# Fitting a helical minibinder to a YdhG-like domain

A surface that mixes aromatic rings with charged side chains poses a chemical problem: a binder must cover the nonpolar patches without burying polar groups that have no partner. The target here, a YdhG-like domain-containing protein from the Rhizobium/Agrobacterium group, presented such a surface across its strands and loops.

Target sequence: MMDMSGNINEFELYCQGKPPEARESLRPVRQIILDAVPSVSEGRVHFYLVCHFGGGSVAKLHLDAKQQVTITFVTGEDLTDPAKLLKGSSSVRTIKVTSAAVLGKHRDAIGDLLRQSFALISERFDGSENFITLRPDQPSP

The starting minibinder had 76 residues and three helices: QYERLERLKDRIVKSSGGDDDAYDEFDRTLIVAVDKAEKAEDPEEARKIMEKMVNKLSKIVAANEKKQKKKKKKKQ

In silico complex, binder last:
């Protein structure tokens, strides 16, 4: 679905075919991302809504098996995380948002992680690169 | 292809039975592969990365299903 300006709304497309509550679970996390890093664009790759800068992933959103919103940082091992929100044992780190209260408590810390991730990605990518090569809705031959 | 991934996701969700460790391994494997493929300079390299990822996910899902069958037999 396109927004009022005629631009493709990747968030609305991502939510299509998901249970109605998925949109309401994802929306506040999405808003934190857009507020913290307004220069990112949105794309869809497989099961993820990707917040990207050119070809670089700043953060990925999805719903896990329990319908919990998960924020994933491919930059994760390089982020400074004084609140100790990040989980993982490889280069990738995640935050599971288990409730609105958890999100509200950690809003500022999540924003800081997002800004750090953007700083790292913007050093490696410029914003003109295409991102969309692996979208699950692309036709196969 | 993407249909294979959707079927694997459905299987791991159905078979995990509240065991988040198996789903987290699936998810982590997929994210790492997607990130590597996004960084590939050559589309053929990206395709090979994704093929290897699908094969690895298939093994993870199959192993989890086998593990869950053994748990059900022990409870009976």
């Amino acid at each position: 679905m396109m927004d009022m300006s005629g631009n493709i709304n990747e968030f609305e497309l991502y939510c299509q075919g998901k249970p109605p509550e998925a949109r309401e679970s994802l929306r506040p996390v999405r808003q934190i991302i857009l507020d913290a890093v307004p220069s990112v664009s949105e794309g869809r790759v497989h099961f993820y809504l990707v917040c990207h800068f050119g070809g670089g992933s700043v953060a990925k959103l999805h719903l896990d098996a329990k319908q919990q919103v998960t924020i994933t940082f491919v930059t994760g091992e390089d982020l400074t995380d004084p609140a100790k929100l990040l989980k993982g044992s490889s280069s990738v780190r995640t935050i599971k948002v288990t409730s609105a209260a958890v999100l509200g408590k950690h809003r500022d810390a999540i924003g800081d992680l997002l800004r750090q991730s953007f700083a790292l990605i913007s050093e490696r990518f410029d914003g003109s690169e295409n991102f969309i090569t692996l979208r699950p809705d692309q036709p196969s031959p | 292809q993407y249909e294979r991934l959707e079927r694997l996701k459905d299987r791991i969700v159905k078979s995990s039975g509240g065991d988040d460790d198996a789903y987290d391994e699936f998810d982590r494997t997929l994210i790492v592969a997607v990130d590597k493929a996004e960084k590939a300079e050559d589309p053929e390299e990206a395709r090979k990365i994704m093929e290897k990822m699908v094969n690895k996910l298939s093994k993870i899902v199959a192993a989890n299903e086998k593990k869950q069958k053994k748990k059900k037999k022990k409870k009976q």

Each round made two swaps in the parent sequence, the best binder at that point. All structures and binding effects described here came from computation rather than experiment.

## 1. L5F and D20W

Binder L5, in helix 1, lay against target H46, while binder D20, in helix 2, formed a salt bridge with target K66. The L5F/D20W variant showed reduced predicted binding. It could not be placed reliably, so the lost charge pair and the added bulk remained only possible causes.

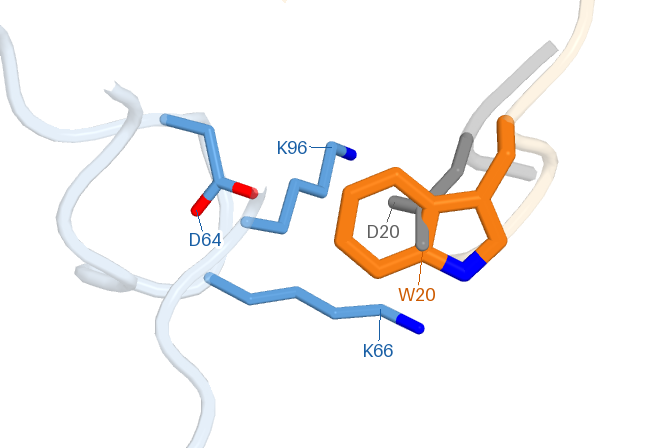
D20W laid onto the parent's pose near target D64, K66 and K96, with the old side chain gray, the new one orange and the target blue. Throughout, dashed lines are the polar contacts of just the one model drawn; the discussion ignores those that don't recur across predictions.

## 2. I31M and M50F

Binder I31, in helix 2, rested on target Y48, T72 and V92, and binder M50, in helix 3, on target H46 and L134. The modeled interaction of the I31M/M50F variant lost strength against the parent sequence. No dependable arrangement emerged; both positions stayed hydrophobic, suggesting that shape mattered at one or both.

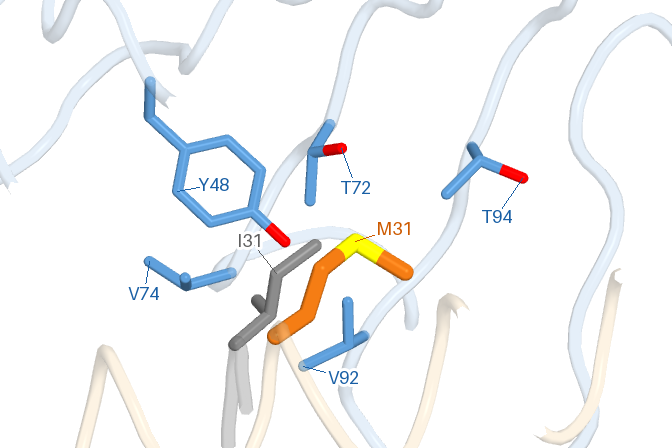
I31M among target Y48, T72 and V92.

## 3. Q1A and D27A

The binder's terminal Q1 had no lasting contact, whereas its D27, in helix 2, hydrogen-bonded to target Y48 and H62. On a first reading, Q1A/D27A seemed to hurt predicted binding. Its placement was uncertain, but alanine's inability to make those bonds offered the likelier explanation.

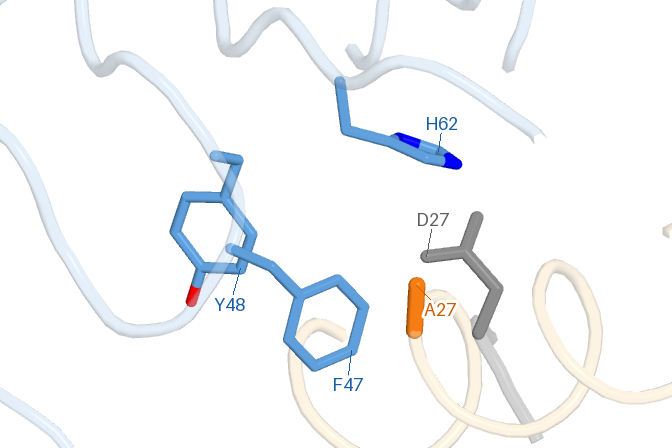
D27A beside target F47, Y48 and H62.

## 4. D24W and D27V

These swaps removed two carboxylates from binder helix 2: D24, paired with target K96, and D27, bonded to target Y48 and H62. When D24W/D27V was modeled, the complex was destabilized. The new contacts were unresolved, though neither replacement could plausibly reproduce those polar interactions.

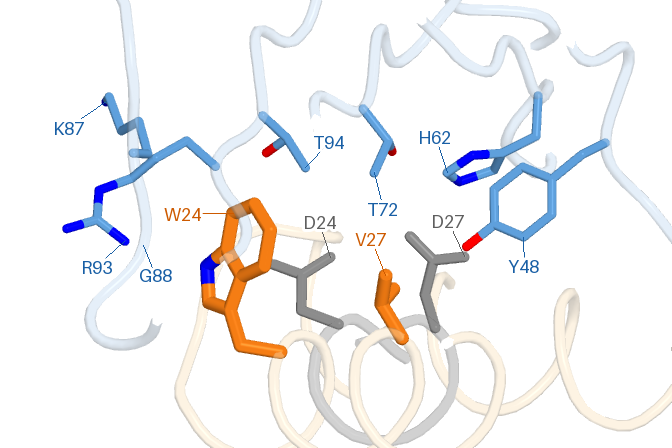
D27V and D24W with target Y48, H62, T72 and R93.

## 5. Q1D and L30V

Binder Q1 had no stable partner, while binder L30, in helix 2, leaned on target F47 and Y48. The Q1D/L30V variant showed essentially unchanged predicted binding and was not kept. Binder D1 stayed free and V30 reached only target F47, so a shorter side chain appeared tolerable in this background.

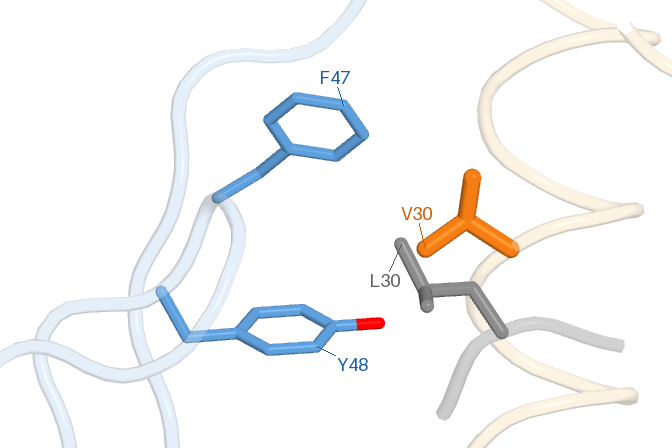
L30V facing target F47 and Y48.

## 6. K9Q and D27H

Binder K9, in helix 1, lay against target F47, and binder D27 hydrogen-bonded to target Y48 and H62. The computed interaction of the K9Q/D27H variant gained greatly in strength, and it became the parent sequence.

Binder Q9 still met target F47. Binder H27 kept a hydrogen bond to target Y48 while nestling against that ring and target F47 and H62. The binder shifted, bringing its V32 onto target V92 and its V34 onto target H46; its Y2 left target P136, and its L5 and M50 drew back from target H46. Histidine probably suited this aromatic cluster by combining a flat ring with hydrogen bonding, although its effect was not separated from that of K9Q.

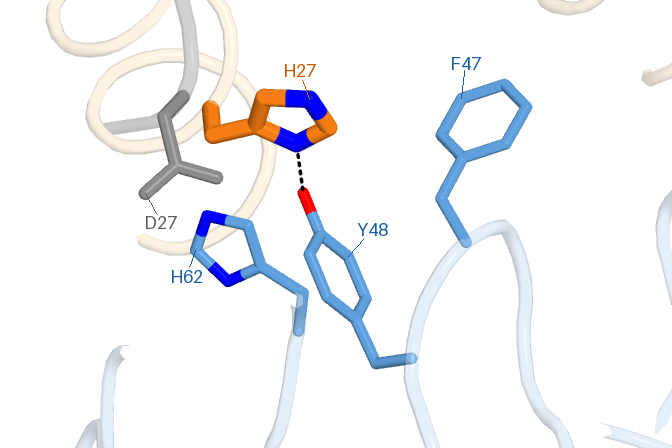
D27H among target F47, Y48 and H62.

## 7. D20V and I31G

Binder D20 paired with target K66 while lying near the like-charged target D64, and binder I31 covered target Y48, T72 and V92. At first sight, D20V/I31G seemed to hurt predicted binding severely. No trustworthy geometry resulted. Glycine removes packing surface and tends to loosen helices, which may have compounded the loss of the salt bridge.

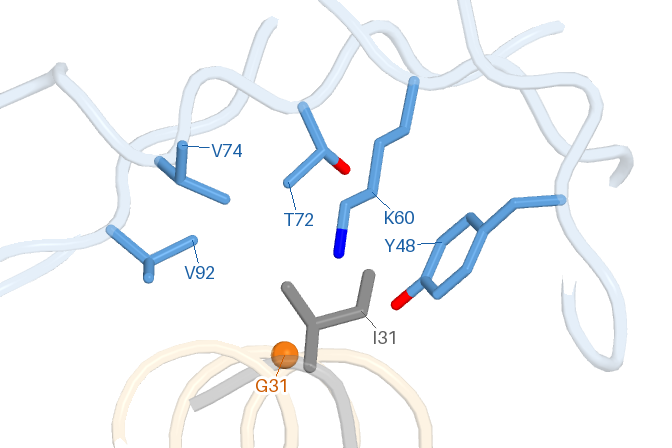
I31G opposite target Y48, K60, T72 and V92.

## 8. L30R and D35E

In binder helix 2, L30 contacted target F47 and Y48, and D35 contacted target V74. When L30R/D35E was modeled, the complex was strongly destabilized.

Binder E35 stayed on target V74, while binder R30 kept target F47, hydrogen-bonded to target H46 and formed a salt bridge with target D137. The binder moved, separating its L5 from target F47 and its V34 from target H46. The new polar bonds apparently did not repay the lost nonpolar contacts, including that with target Y48.

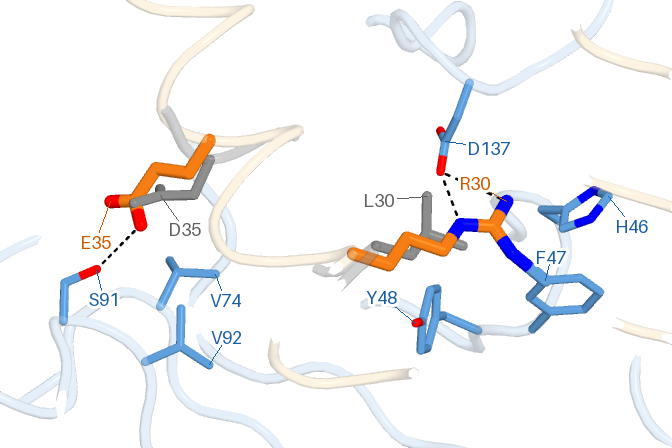
L30R and D35E with target H46, F47, Y48, V74 and D137.

## 9. D20S and H27Q

Binder D20 held its salt bridge to target K66, and binder H27 sat among target F47, Y48 and H62. The D20S/H27Q variant showed sharply reduced predicted binding. Its orientation was unresolved. Both replacements can hydrogen-bond, suggesting that polarity alone could not stand in for the charge, the ring or both.

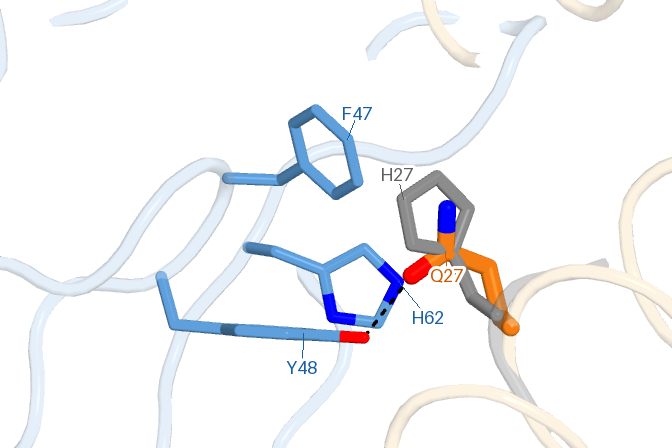
H27Q beside target F47, Y48 and H62.

## 10. H27T and K39H

Binder H27 occupied the target's aromatic cluster, while binder K39, late in helix 2, lay near the like-charged target R124. The modeled interaction of the H27T/K39H variant lost much of the parent's strength. In the shifted complex, binder T27 reached only target Y48, without a hydrogen bond, and binder H39 grazed target F125. The loss at position 27 probably outweighed any relief of repulsion.

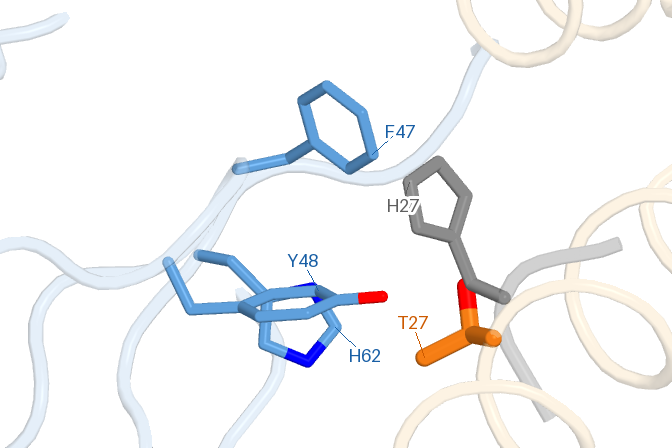
H27T with target F47, Y48 and H62.

## 11. L30V and K39H

Binder L30 spanned target F47 and Y48, and binder K39 neighbored target R124. On initial inspection, L30V/K39H seemed to hurt computed binding. Binder V30 retained only target Y48, binder H39 brushed target R124 and F125, and binder H27 gained a backbone hydrogen bond with target Y48. Unlike in round 5, valine lost target F47, which may explain the difference, though K39H could also have contributed.

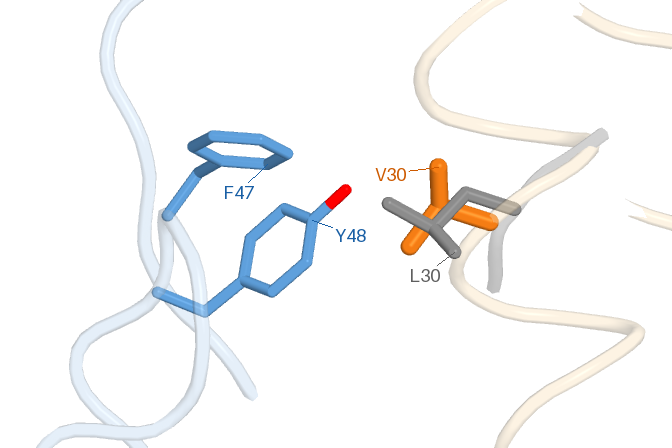
L30V next to target F47 and Y48.

## 12. Y23D and R28V

In binder helix 2, Y23 lay over target D64 and A65 and hydrogen-bonded to the backbone of target L63; binder R28 had no persistent partner. When Y23D/R28V was modeled, the complex was stabilized, and both swaps entered the parent sequence.

Binder D23 touched target A65 and hydrogen-bonded to its backbone, while binder V28 skimmed target S90 and V92. Binder F26 gained contact with target F47, although binder D24 approached the like-charged target D64. A short hydrogen-bond acceptor may have let the helix seat more closely, but neither swap was tested alone.

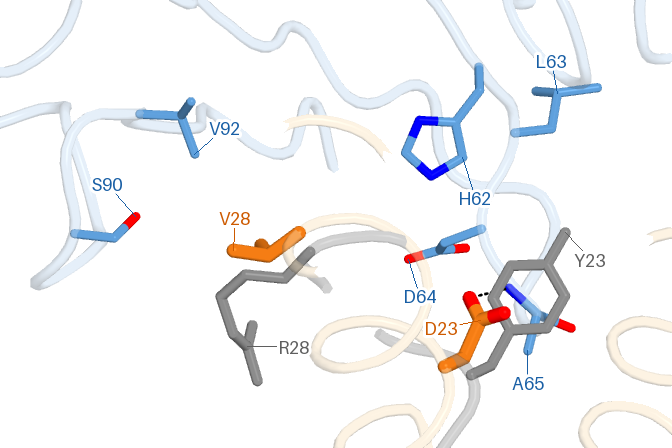
Y23D and R28V with target L63, D64, A65, S90 and V92.

## 13. H27K and M50A

Binder H27 engaged target F47, Y48 and H62, whereas binder M50 only grazed target H46 and L134. The H27K/M50A variant showed greatly reduced predicted binding. Binder K27 abandoned target Y48 and bonded to the backbone of target L63, and binder A50 had no steady partner. As the binder shifted, its helix 1 lost contacts with target H46 and F47. Flexible lysine probably could not hold the position set by the ring, although M50A may have added to the cost.

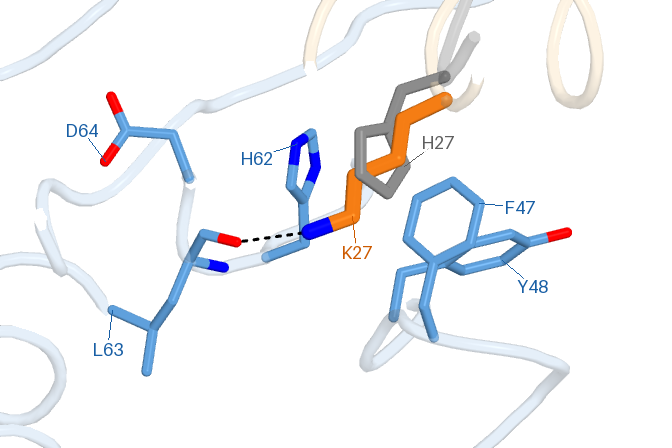
H27K near target F47, Y48, H62 and L63.

## 14. L30V and V34Y

Binder L30 bridged target F47 and Y48, and binder V34, one turn along, met target H46. The predicted interaction of the L30V/V34Y variant lost strength. Binder Y34 lay against target V45 and L134 and hydrogen-bonded to target H46 and the L134 backbone. However, binder V30 again lost target F47, and binder D20 lost a salt bridge to target K96, changes that may have outweighed those gains.

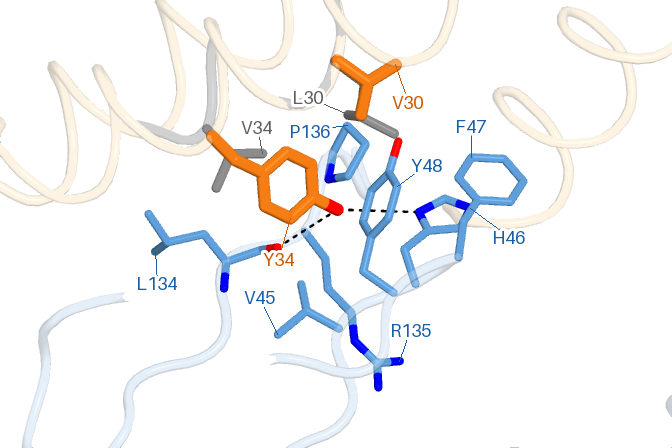
V34Y and L30V with target V45, H46, F47, Y48 and L134.

## 15. E41G and N64A

Neither binder E41, in a loop, nor binder N64, in helix 3, consistently touched the target. At a glance, E41G/N64A seemed neutral for predicted binding, and the parent sequence stayed. The replacements also found no partners, as expected for positions outside the interface.

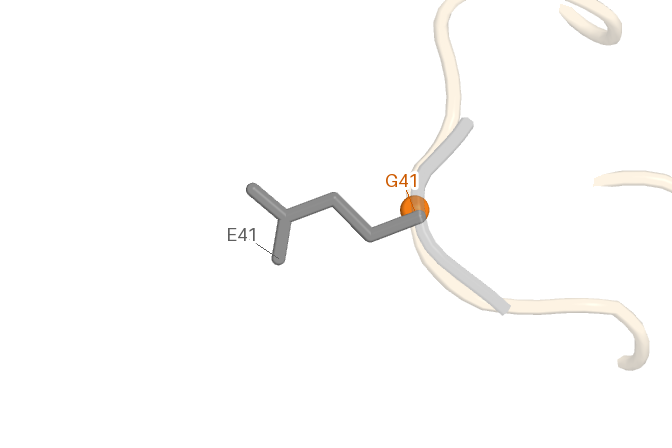
E41G, with no target residue near enough to be drawn.

## 16. Y2F and D35F

Binder Y2, in helix 1, rested on target H46, and binder D35 on target V74. When Y2F/D35F was modeled, the complex was about as stable as before, and the swaps were not retained. Both contacts persisted, and binder F2 also reached target F47, suggesting that neither the hydroxyl nor the carboxylate was essential.

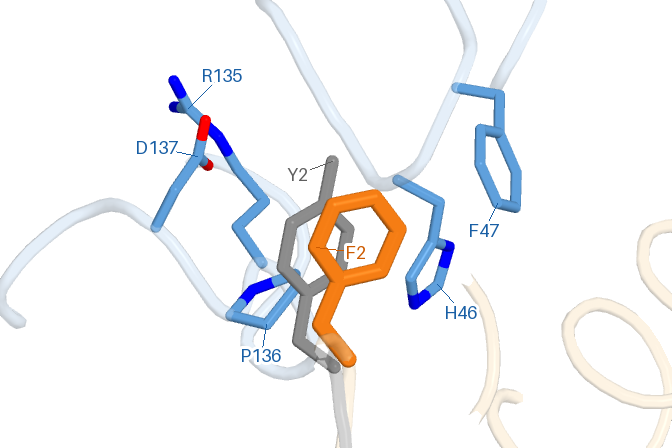
Y2F near target H46, F47 and P136.

## 17. E6R and D23H

Binder E6, in helix 1, brushed target F47, while binder D23 hydrogen-bonded to the backbone of target A65. The E6R/D23H variant showed roughly unchanged predicted binding and was not carried forward. Binder R6 remained marginal, and binder H23 lay against target D64 and A65 without that bond. Broader packing may have compensated.

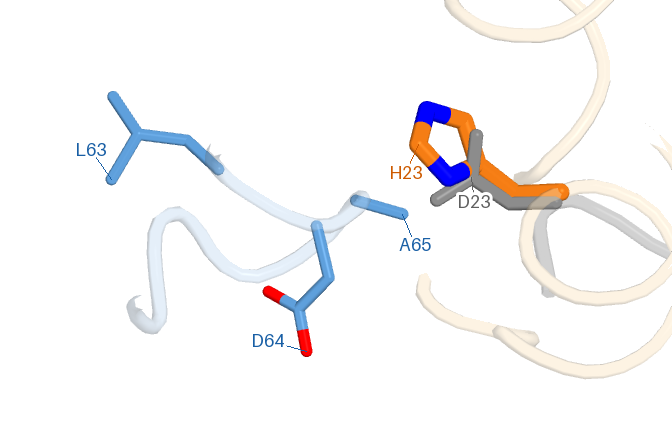
D23H beside target L63, D64 and A65.

## The resulting design

The best design came from round 12, carried K9Q, Y23D, D27H and R28V, and was predicted to bind far better than the starting minibinder.

Final sequence: QYERLERLQDRIVKSSGGDDDADDEFHVTLIVAVDKAEKAEDPEEARKIMEKMVNKLSKIVAANEKKQKKKKKKKQ

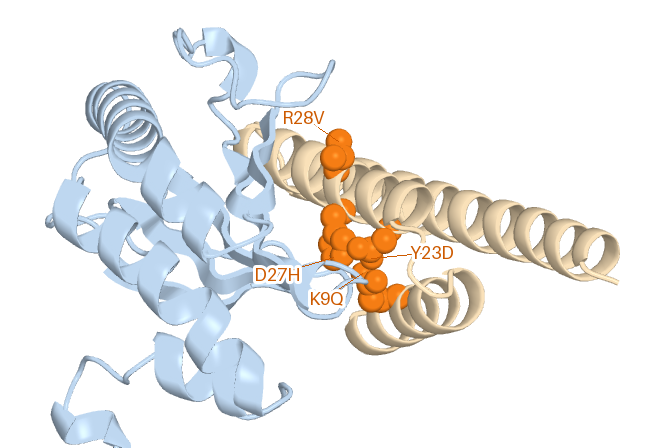
The whole final complex, with the target pale blue, the binder pale orange and side chains differing from the start as orange spheres.

Because the swaps came in pairs, preferences at single positions remained inferences. The predictions favored an interface carried by binder helix 2, above all with histidine at position 27, packed among target F47, Y48 and H62 and hydrogen-bonded to Y48. They also favored aliphatic neighbors: binder L30 across target F47 and Y48, binder I31 over target Y48, K60 and T72, and binder V34 against target H46. Binder L5, Q9 and F26 added cover for target F47, while binder D20 and D24 supplied acidic partners for target K96. Binder positions 2, 6, 23 and 35 tolerated some variation.

The predictions disfavored variants that put small or flexible residues at binder position 27, arginine at 30, or glycine or methionine at 31, or that removed the acids at 20 and 24. Extra hydrogen bonds did not rescue variants that gave up packing on the target's aromatic cluster.